# Mutating a minibinder against a HIRAN domain protein

The target is a HIRAN domain-containing protein from Bacillales: MLSFFKSLFKSTNEPREESISYRKTIDIEQFRQYQTSVAGITFENLDGSSRELIASRCRYGQKLLLTREPENPHDSKAVKILTQDGQQLGYLDKKEASDMQALLKGTSKTFSHVEAYFLEFTEFENDKGKLIPSCEICIRKYYKNKY

The starting design is a three-helix minibinder of 66 residues: QRRRRQSEERQQASNELWRAFAALGLEGNPEYQQLHKEFFEAAQDGDEEAMAAALDAMIDLLERQQ

Here is the predicted structure of the unmutated complex.
């Protein structure tokens, strides 16, 4: 990992510290983001569609929708992850979904709204040679503007 | 063609950098957060120069943390 980044590092002698520092101050105060995995990527949707196939068709940076599913018989706090045309990729994990409720209901005291973006769908080989699918997304929460 | 592959390679590099920052407990670093957003917007605009600049800045930031 470090050796790969060191080879890319050689291309830059002078960092853009002034520009970066100014932009960081303004934009960083507006949002927080993190990467998370889609839960349930290996299952089929109720309509029989394949979540893995849907994920394989997503493009880097494609906007996704987070939708509450209060009627879910296993978890009334479940949050679905959908493409903009309504195809389901899966769910947020239980802890994330619970933490997301206030934000999605519009009652969060900290965040005004959230955006979700597709990052990648890939497969990793485990110790036994089995390919394990992973669908990764970006969650970006915007802070409320105090004024 | 080749620009498309270069863009995909840069996207993969950005995802690898994200994992590196997360492994160091720096996923929430405000400087990184802003740089990733800049890369992301550049990718949506097809701006390969801005994508490359953002990657370089992320790598510089990662080095400063180690």
């Amino acid at each position: 990992m470090l050796s790969f980044f060191k080879s890319l590092f050689k291309s830059t002698n002078e960092p853009r510290e002034e520009s970066i520092s100014y932009r960081k101050t303004i934009d960083i105060e507006q949002f927080r983001q993190y990467q998370t995995s889609v839960a349930g990527i290996t299952f089929e949707n109720l309509d029989g569609s394949s979540r893995e196939l849907i994920a394989s068709r997503c493009r880097y940076g494609q906007k996704l929708l987070l939708t509450r599913e209060p009627e879910n018989p296993h978890d009334s706090k479940a949050v679905k992850i959908l493409t903009q045309d309504g195809q389901q990729l899966g769910y947020l994990d239980k802890k994330e979904a619970s933490d997301m409720q206030a934000l999605l209901k519009g009652t969060s005291k900290t965040f005004s709204h959230v955006e979700a973006y597709f990052l990648e769908f890939t497969e990793f080989e485990n110790d036994k040679g089995k390919l394990i699918p992973s669908c990764e997304i970006c969650i970006r929460k915007y802070y409320k503007n105090k004024y | 063609q080749r620009r498309r592959r270069q863009s995909e390679e840069r996207q993969q590099a950005s995802n690898e950098l994200w994992r590196a920052f997360a492994a160091l407990g720096l996923e929430g670093n405000p400087e990184y957060q802003q740089l990733h957003k800049e890369f992301f917007e550049a990718a949506q605009d097809g701006d390969e120069e801005a994508m490359a600049a953002a990657l370089d800045a992320m790598i510089d930031l990662l080095e400063r943390q180690q």

The site combines a strand surface of the target, including Phe31, Gln33, Tyr117, Leu119 and Glu120, with an adjacent loop carrying Tyr60. The target's N-terminal region adds helical residues such as Leu2, Phe5, Phe9 and Lys24. The binder's first two helices face the strands and loop, while its first and third meet target Phe5.

All structures and binding outcomes here come from computational prediction, and none has been measured. Each round mutates the current lead, initially the starting design, and is judged against it. Mutated residues always belong to the binder.

## Round 1: tyrosine in place of Phe39

Should tyrosine replace Phe39, recognition of the target is predicted to deteriorate sharply. Phe39, in helix 2, rests against target Tyr60, and the mutant has no reliable pose. Since tyrosine adds only a hydroxyl, the ring may occupy a space with no room or partner for a polar group. The lead is unchanged.

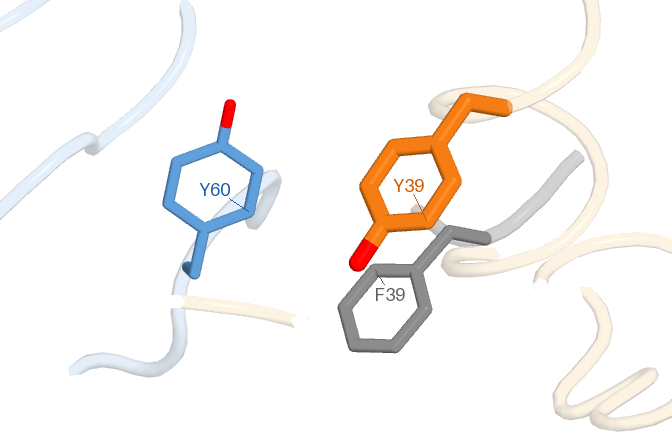
Tyrosine in place of Phe39 near target Tyr60, with the old side chain gray, the new one orange and the target's residues blue. Each close-up shows one of several predicted models, with close polar atoms joined by dashes; the description keeps to bonds found in a majority of the models.

## Round 2: tryptophan in place of Lys37, tyrosine in place of Phe40 and Asp56

This triple mutant looks like a long step backward in predicted binding and is set aside. In helix 2, Lys37 lies against target Phe31 and Arg140, and Phe40 against target Tyr60, Gly61 and Tyr117. Asp56, in helix 3, is peripheral. Removing the like charge near Arg140 seems attractive, yet no dependable complex emerges. Any of the three larger side chains could be responsible.

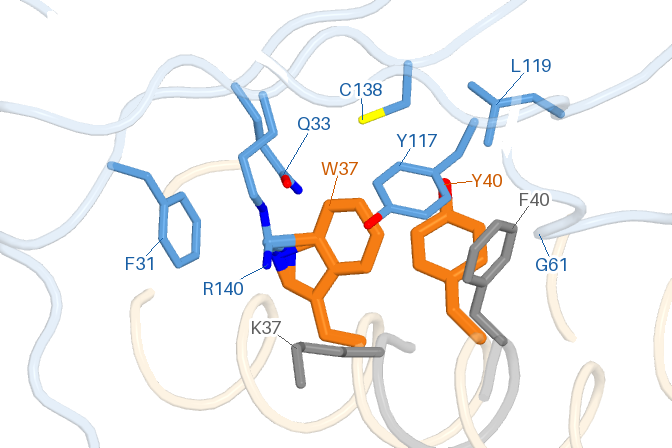
Tryptophan in place of Lys37 and tyrosine in place of Phe40, with target Phe31, Gly61, Tyr117 and Arg140.

## Round 3: leucine in place of Ala43

With leucine at this helix 2 position, the binder is expected to bind less readily. Ala43 touches target Tyr60, and the mutant cannot be placed with confidence. A branched, wholly nonpolar side chain may suit this edge of the loop poorly. Alanine stays.

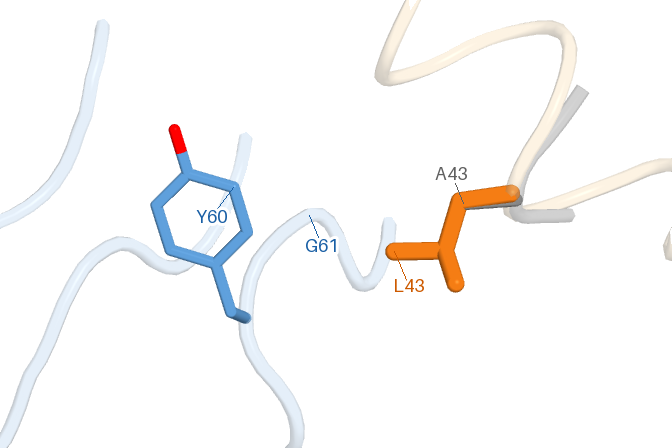
Leucine in place of Ala43, beside target Tyr60 and Gly61.

## Round 4: tyrosine in place of Gln33

Should tyrosine be introduced here, predicted recognition deteriorates. Binder Gln33, in helix 2, leans on target Phe31 and hydrogen-bonds to the backbone of target Gln33. The mutant's pose is uncertain, but a rigid ring may be too bulky so close to the strand. The lead is retained.

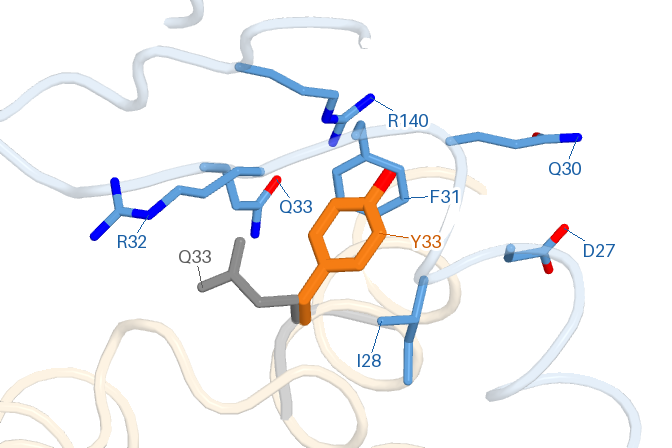
Tyrosine in place of Gln33, overlaid on the earlier pose near target Phe31, Gln33 and Arg140.

## Round 5: lysine in place of Ala22, asparagine in place of Ala53

This double mutant looks like an improvement in predicted binding and becomes the current lead. Neither alanine makes a steady target contact. Lys22 reaches from helix 1 to hydrogen-bond with the backbone of target Gln35, while Asn53, in helix 3, still has no lasting partner. Binder Glu16 and Leu55 also gain contact with target Phe5 and Phe9, respectively. The new bond is a plausible contributor, but neither mutation is tested alone.

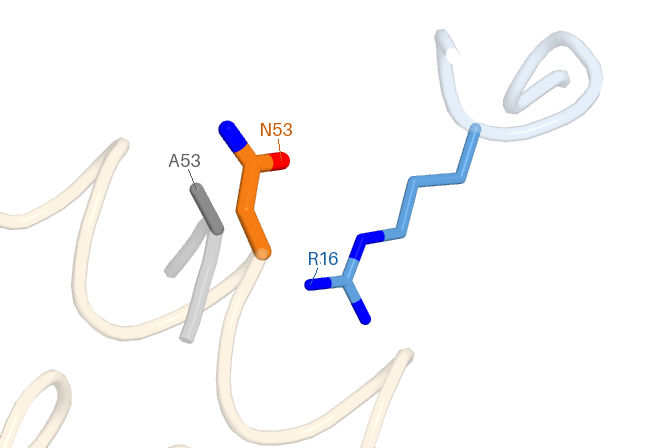
Asparagine in place of Ala53, with target Arg16.

## Round 6: phenylalanine in place of Asn15, tryptophan in place of Leu17, isoleucine in place of Ala52

Carrying these mutations, the binder is predicted to bind far less readily, and they are discarded. In helix 1, Asn15 meets target Glu120 and Leu17 meets target Phe5, whereas Ala52, in helix 3, has no steady partner. The added rings may crowd the helix 1 face, though without a trustworthy pose the cause remains open.

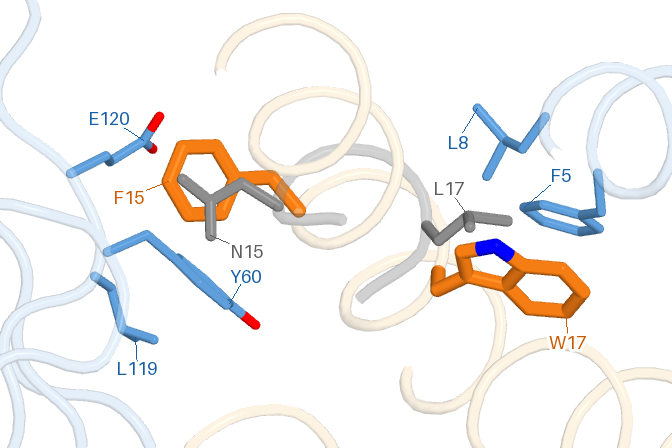
Phenylalanine in place of Asn15 and tryptophan in place of Leu17, with target Phe5, Tyr60 and Glu120.

## Round 7: asparagine in place of Ala43

Should asparagine replace Ala43, recognition is predicted to improve greatly, and this mutant becomes the current lead. Asn43 touches target Tyr60, as alanine does. In helix 1, Ser14 now hydrogen-bonds to that tyrosine and Asn15 settles against it, while Ala20 leaves target Met1. The benefit may therefore be indirect, through better seating of Tyr60 between the helices. Given the leucine result, polarity or shape seems to matter more than added bulk.

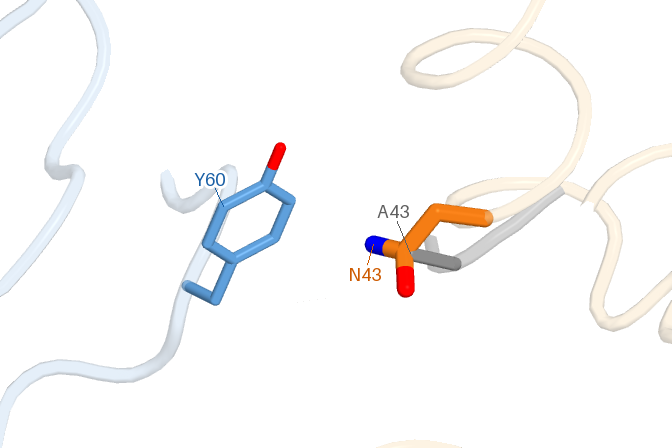
Asparagine in place of Ala43, beside target Tyr60.

## Round 8: aspartate in place of Glu27, arginine in place of Phe40

This pair looks like a major setback for predicted binding and is dropped. Glu27, in the binder's first loop, hydrogen-bonds to the backbone of target Gln35. Phe40 sits among target Tyr60, Gly61, Tyr117 and Leu119. No credible pose remains. Placing a charge in that largely nonpolar patch is the likelier cost, although the shorter loop residue may contribute.

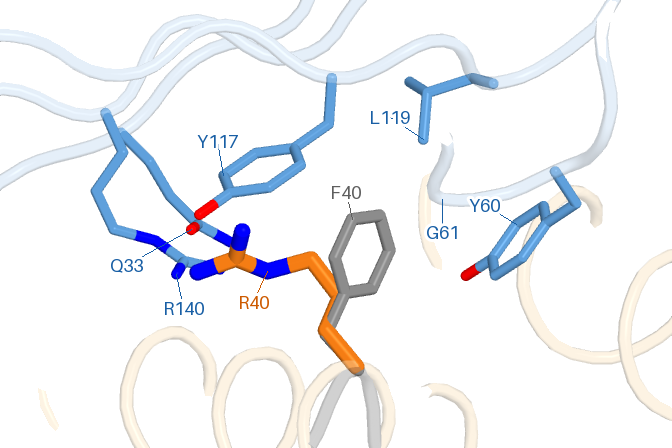
Arginine in place of Phe40, overlaid on the earlier pose near target Tyr60, Gly61, Tyr117 and Leu119.

## Round 9: leucine in place of Ala13, asparagine in place of Arg19, phenylalanine in place of Gln66

With these mutations, the binder is expected to bind much less readily, so the lead stands. In helix 1, Ala13 touches target Phe9 and Arg19 forms a salt bridge with target Glu120. The terminal Gln66 only grazes target Leu2. Neutral asparagine cannot form that bridge, which may explain the lack of a settled pose, but the three effects cannot be separated.

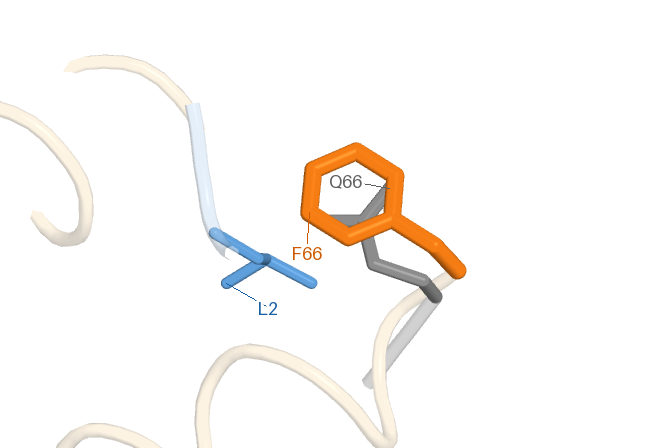
Phenylalanine in place of Gln66, overlaid on the earlier pose near target Leu2.

## Round 10: glutamine in place of Asn15 and His36, leucine in place of Gln34

Should these mutations be made, predicted recognition improves, and all three enter the current lead. Gln15 keeps asparagine's contact with target Tyr60 and its hydrogen bond to the target Leu119 backbone, but leaves target Glu120. In helix 2, position 34 exchanges a hydrogen bond to target Asp27 for leucine packing against target Lys24.

Gln36 keeps histidine's bond to target Gln33 and adds one to target Tyr60. Binder Trp18 also gains contact with that tyrosine, while binder Gln11 leaves it and Ser14 merely rests against it. Glutamine's ability to both donate and accept hydrogen bonds may help, though the credit belongs to the set.

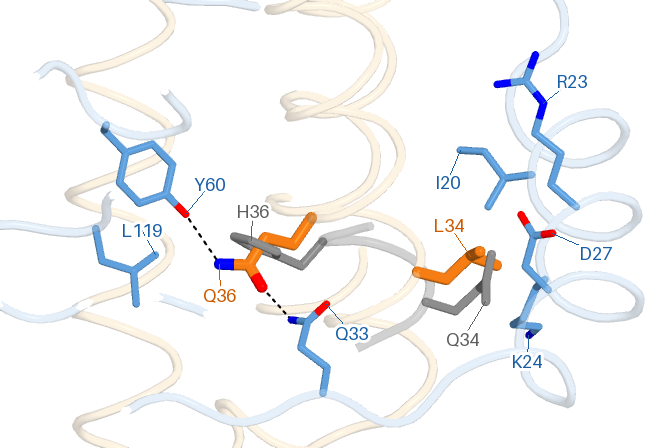
Leucine in place of Gln34 and glutamine in place of His36, with target Lys24, Asp27, Gln33 and Tyr60.

## Round 11: aspartate in place of Arg19, arginine in place of Glu38, tyrosine in place of Phe39

This mutant looks far weaker in the prediction and is rejected. Arg19 pairs with target Glu120, and Glu38, in helix 2, with target Arg23, so both reversals would bring like charges together. No reliable pose shows whether they do. Tyrosine at 39, beside target Tyr60, is already damaging alone in round 1 and could account for the result.

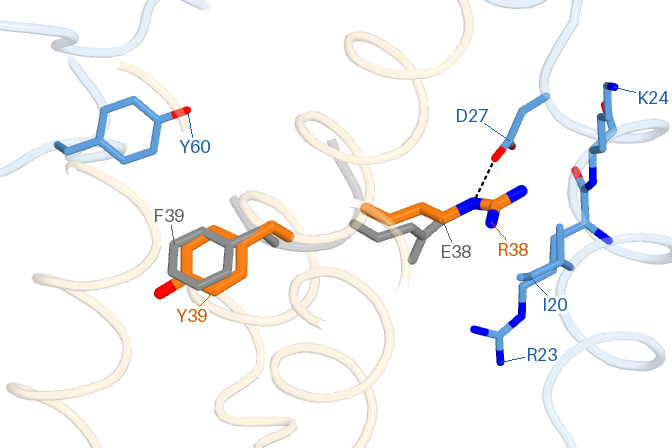
Arginine in place of Glu38 and tyrosine in place of Phe39, with target Arg23 and Tyr60.

## Round 12: lysine in place of Gln15, glutamine in place of Asp56

So mutated, the binder is predicted to bind far less readily, and the lead holds. Lys15 gains a salt bridge with target Glu120 but loses the bond to the target Leu119 backbone. The pose shifts, and binder Trp18 leaves target Tyr60 and Glu120. Gln56 gives up only faint contacts. A new salt bridge apparently need not repay disturbed packing around it.

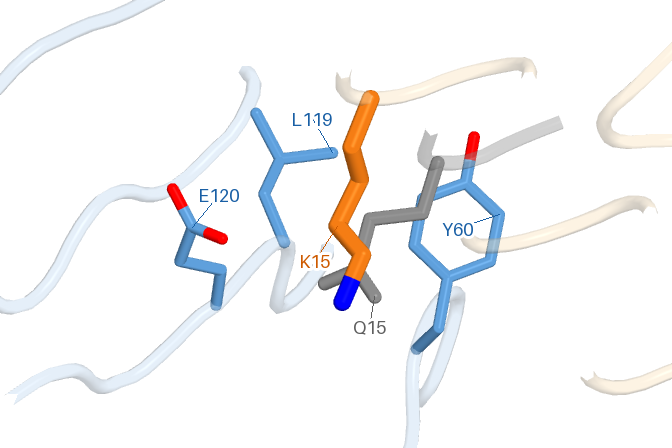
Lysine in place of Gln15, with target Tyr60, Leu119 and Glu120.

## Round 13: tyrosine in place of Gln11, leucine in place of Gln36

Should both mutations be made, recognition is expected to deteriorate severely, so neither is kept. Tyr11, in helix 1, lies against target Arg59 as glutamine does. Leu36 only brushes target Gln33 and Tyr60, having no polar group to bond with them. Those lost bonds are the likelier cause, although binder Gln33 and Leu55 also lose packing contacts.

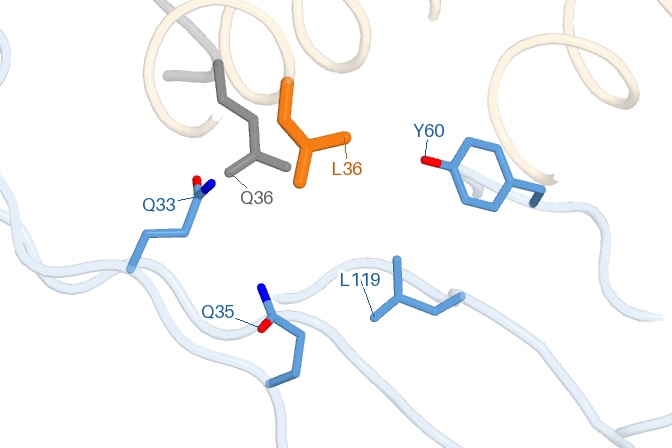
Leucine in place of Gln36, with target Gln33 and Tyr60.

## Round 14: tyrosine in place of Trp18, glutamate in place of Asp60

This mutant looks like a wash in predicted binding, and the lead remains. Tyr18, in helix 1, preserves packing on target Tyr60 and Leu119 and trades contact with target Glu120 for a hydrogen bond to target Glu136, which also pairs with binder Lys22. Glu60, in helix 3, scarcely reaches the target. Packing lost by binder Ala13, Gln33 and Phe40 may offset the polar gains.

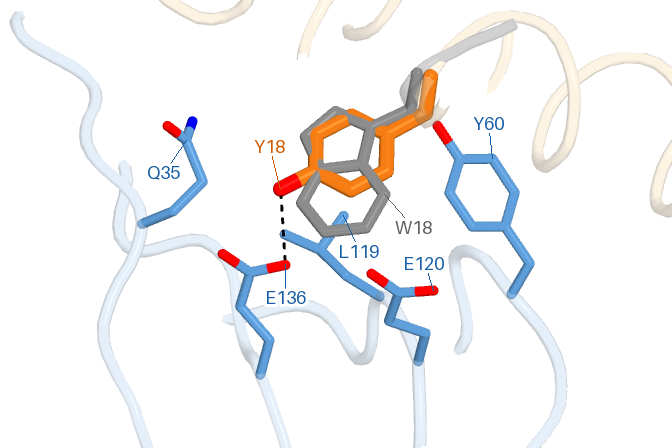
Tyrosine in place of Trp18, with target Tyr60, Leu119, Glu120 and Glu136.

## Round 15: tyrosine in place of Ile59

With tyrosine here, the binder is predicted to bind about as before, so isoleucine stays. Ile59, in helix 3, rests on target Phe5 and Lys6, whereas tyrosine finds no steady partner. Helix 1 also loses contacts with target Phe5 and Phe9. The target's N-terminal helix therefore seems to contribute little.

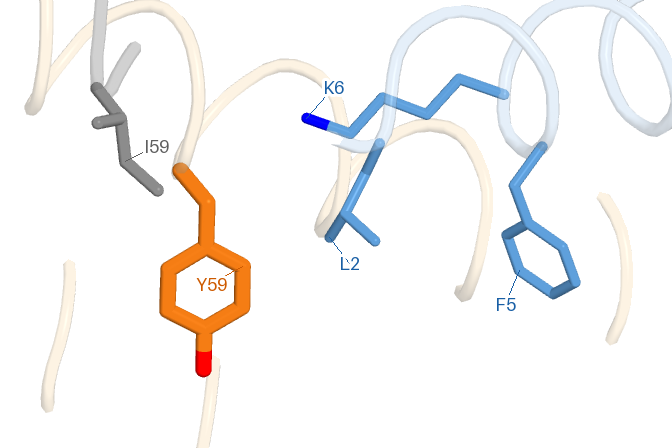
Tyrosine in place of Ile59, with target Leu2, Phe5 and Lys6.

## Round 16: arginine in place of Glu16, leucine in place of Glu63

Should these mutations be made, predicted recognition continues essentially unaltered, and the lead is kept. Glu16, in helix 1, touches target Phe5. Glu63, in helix 3, touches target Leu2 and forms a salt bridge with target Lys6. Neither replacement holds a contact, and the pose shifts, with binder Trp18 gaining a bond to target Gln35. Again the N-terminal contacts appear dispensable.

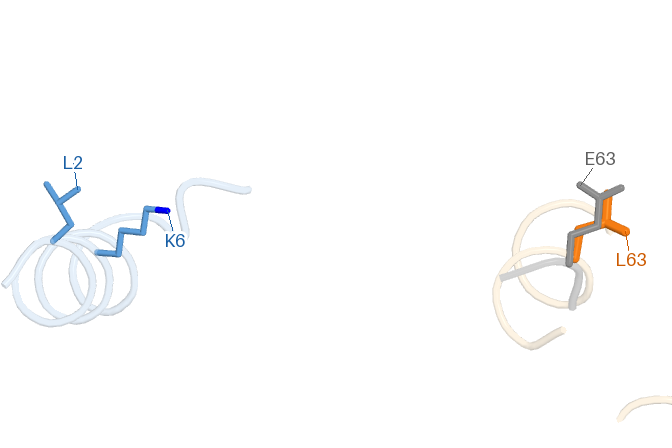
Leucine in place of Glu63, with target Leu2 and Lys6.

## Round 17: tyrosine in place of Trp18, aspartate in place of Glu27, valine in place of Gln33

This mutant looks level with the current lead in predicted binding and does not replace it. In a shifted pose, Tyr18 again bonds to target Glu136. Where Glu27 hardly reaches target Gln35, Asp27 bonds to it and pairs with target Lys24. Val33 gives up the backbone bond but nestles against target Ile26, Ile28 and Phe31. Gains and losses may cancel. Aspartate's tolerance here strengthens the suspicion of Arg40 in round 8.

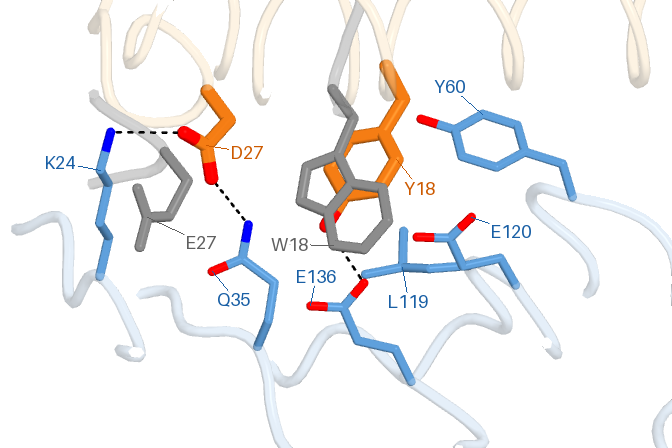
Tyrosine in place of Trp18 and aspartate in place of Glu27, with target Lys24, Gln35, Tyr60 and Glu136.

## Round 18: isoleucine in place of Glu49 and Gln66

Bearing both isoleucines, the binder is expected to bind much as before, and neither is adopted. Position 49, in helix 3, has no steady partner either way, and Ile66 touches target Leu2 just as glutamine does. Binder Leu34 loses contact with target Lys24. Extra hydrophobicity at these margins seems to buy nothing.

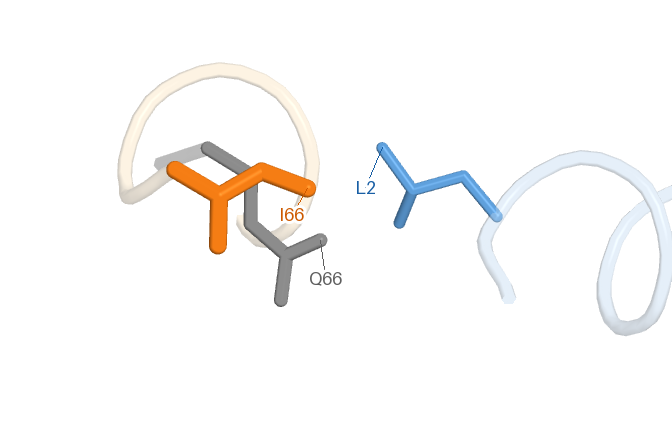
Isoleucine in place of Gln66, beside target Leu2.

## Round 19: methionine in place of Ala13, histidine in place of Glu49

Should this pair be introduced, predicted recognition stays about the same, as does the lead. Met13 keeps alanine's contact with target Phe9 and adds target Leu8. His49 gains a hydrogen bond to target Glu14, while binder Leu34 leaves target Lys24. Further contacts with the N-terminal region bring no evident benefit.

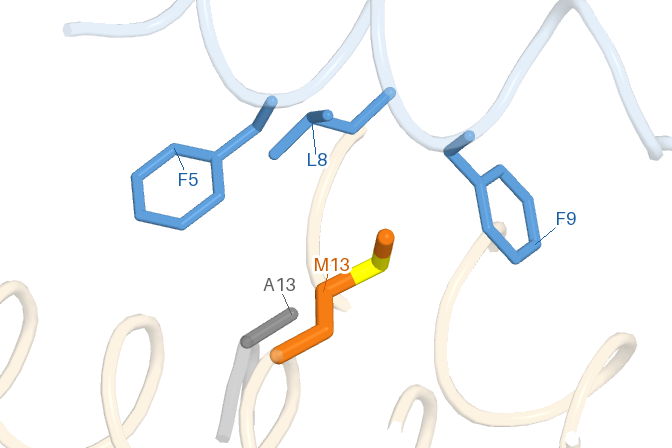
Methionine in place of Ala13, with target Phe5, Leu8 and Phe9.

## The resulting design

The best design overall is the lead from round 10: QRRRRQSEERQQASQELWRAFKALGLEGNPEYQLLQKEFFEANQDGDEEAMANALDAMIDLLERQQ

It carries Gln15, Lys22, Leu34, Gln36, Asn43 and Asn53. Its interface is modelled with confidence, and its predicted binding is far better than that of the starting design.

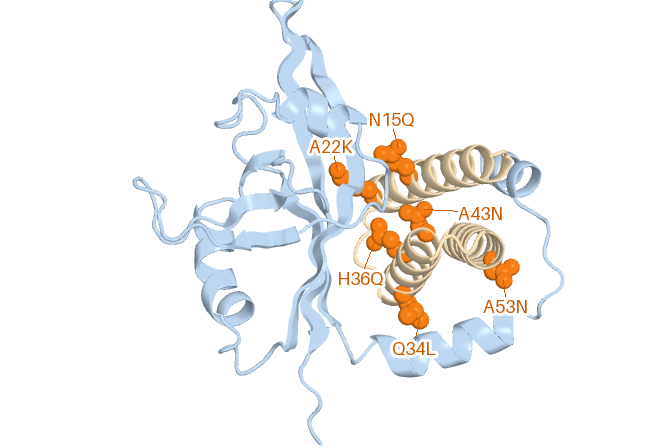
The final complex, with the target pale blue, the binder pale orange and the side chains that differ from the start as orange spheres.

## What the target wants

The predictions favor a binder that surrounds target Tyr60 and grips the neighboring strands. They favor phenylalanine at binder positions 39 and 40 and an aromatic ring at 18, either tryptophan or tyrosine. Around these, they favor neutral polar side chains: glutamine at 15 for the target Leu119 backbone, and at 36 for target Gln33 and Tyr60. Asparagine at 43 gives the only gain traceable to one mutation, although its own contact with Tyr60 is not a steady feature of the final model.

Arg19 and Glu38 complement target Glu120 and Arg23 and seem worth keeping, though neither is tested alone. The predictions disfavor tyrosine at 33 or 39 and leucine at 43. With less certainty, because other mutations accompany them, they also disfavor tyrosine or arginine at 40, phenylalanine or lysine at 15, and leucine at 36. Contacts with the target's N-terminal helix can be gained or lost with little predicted effect.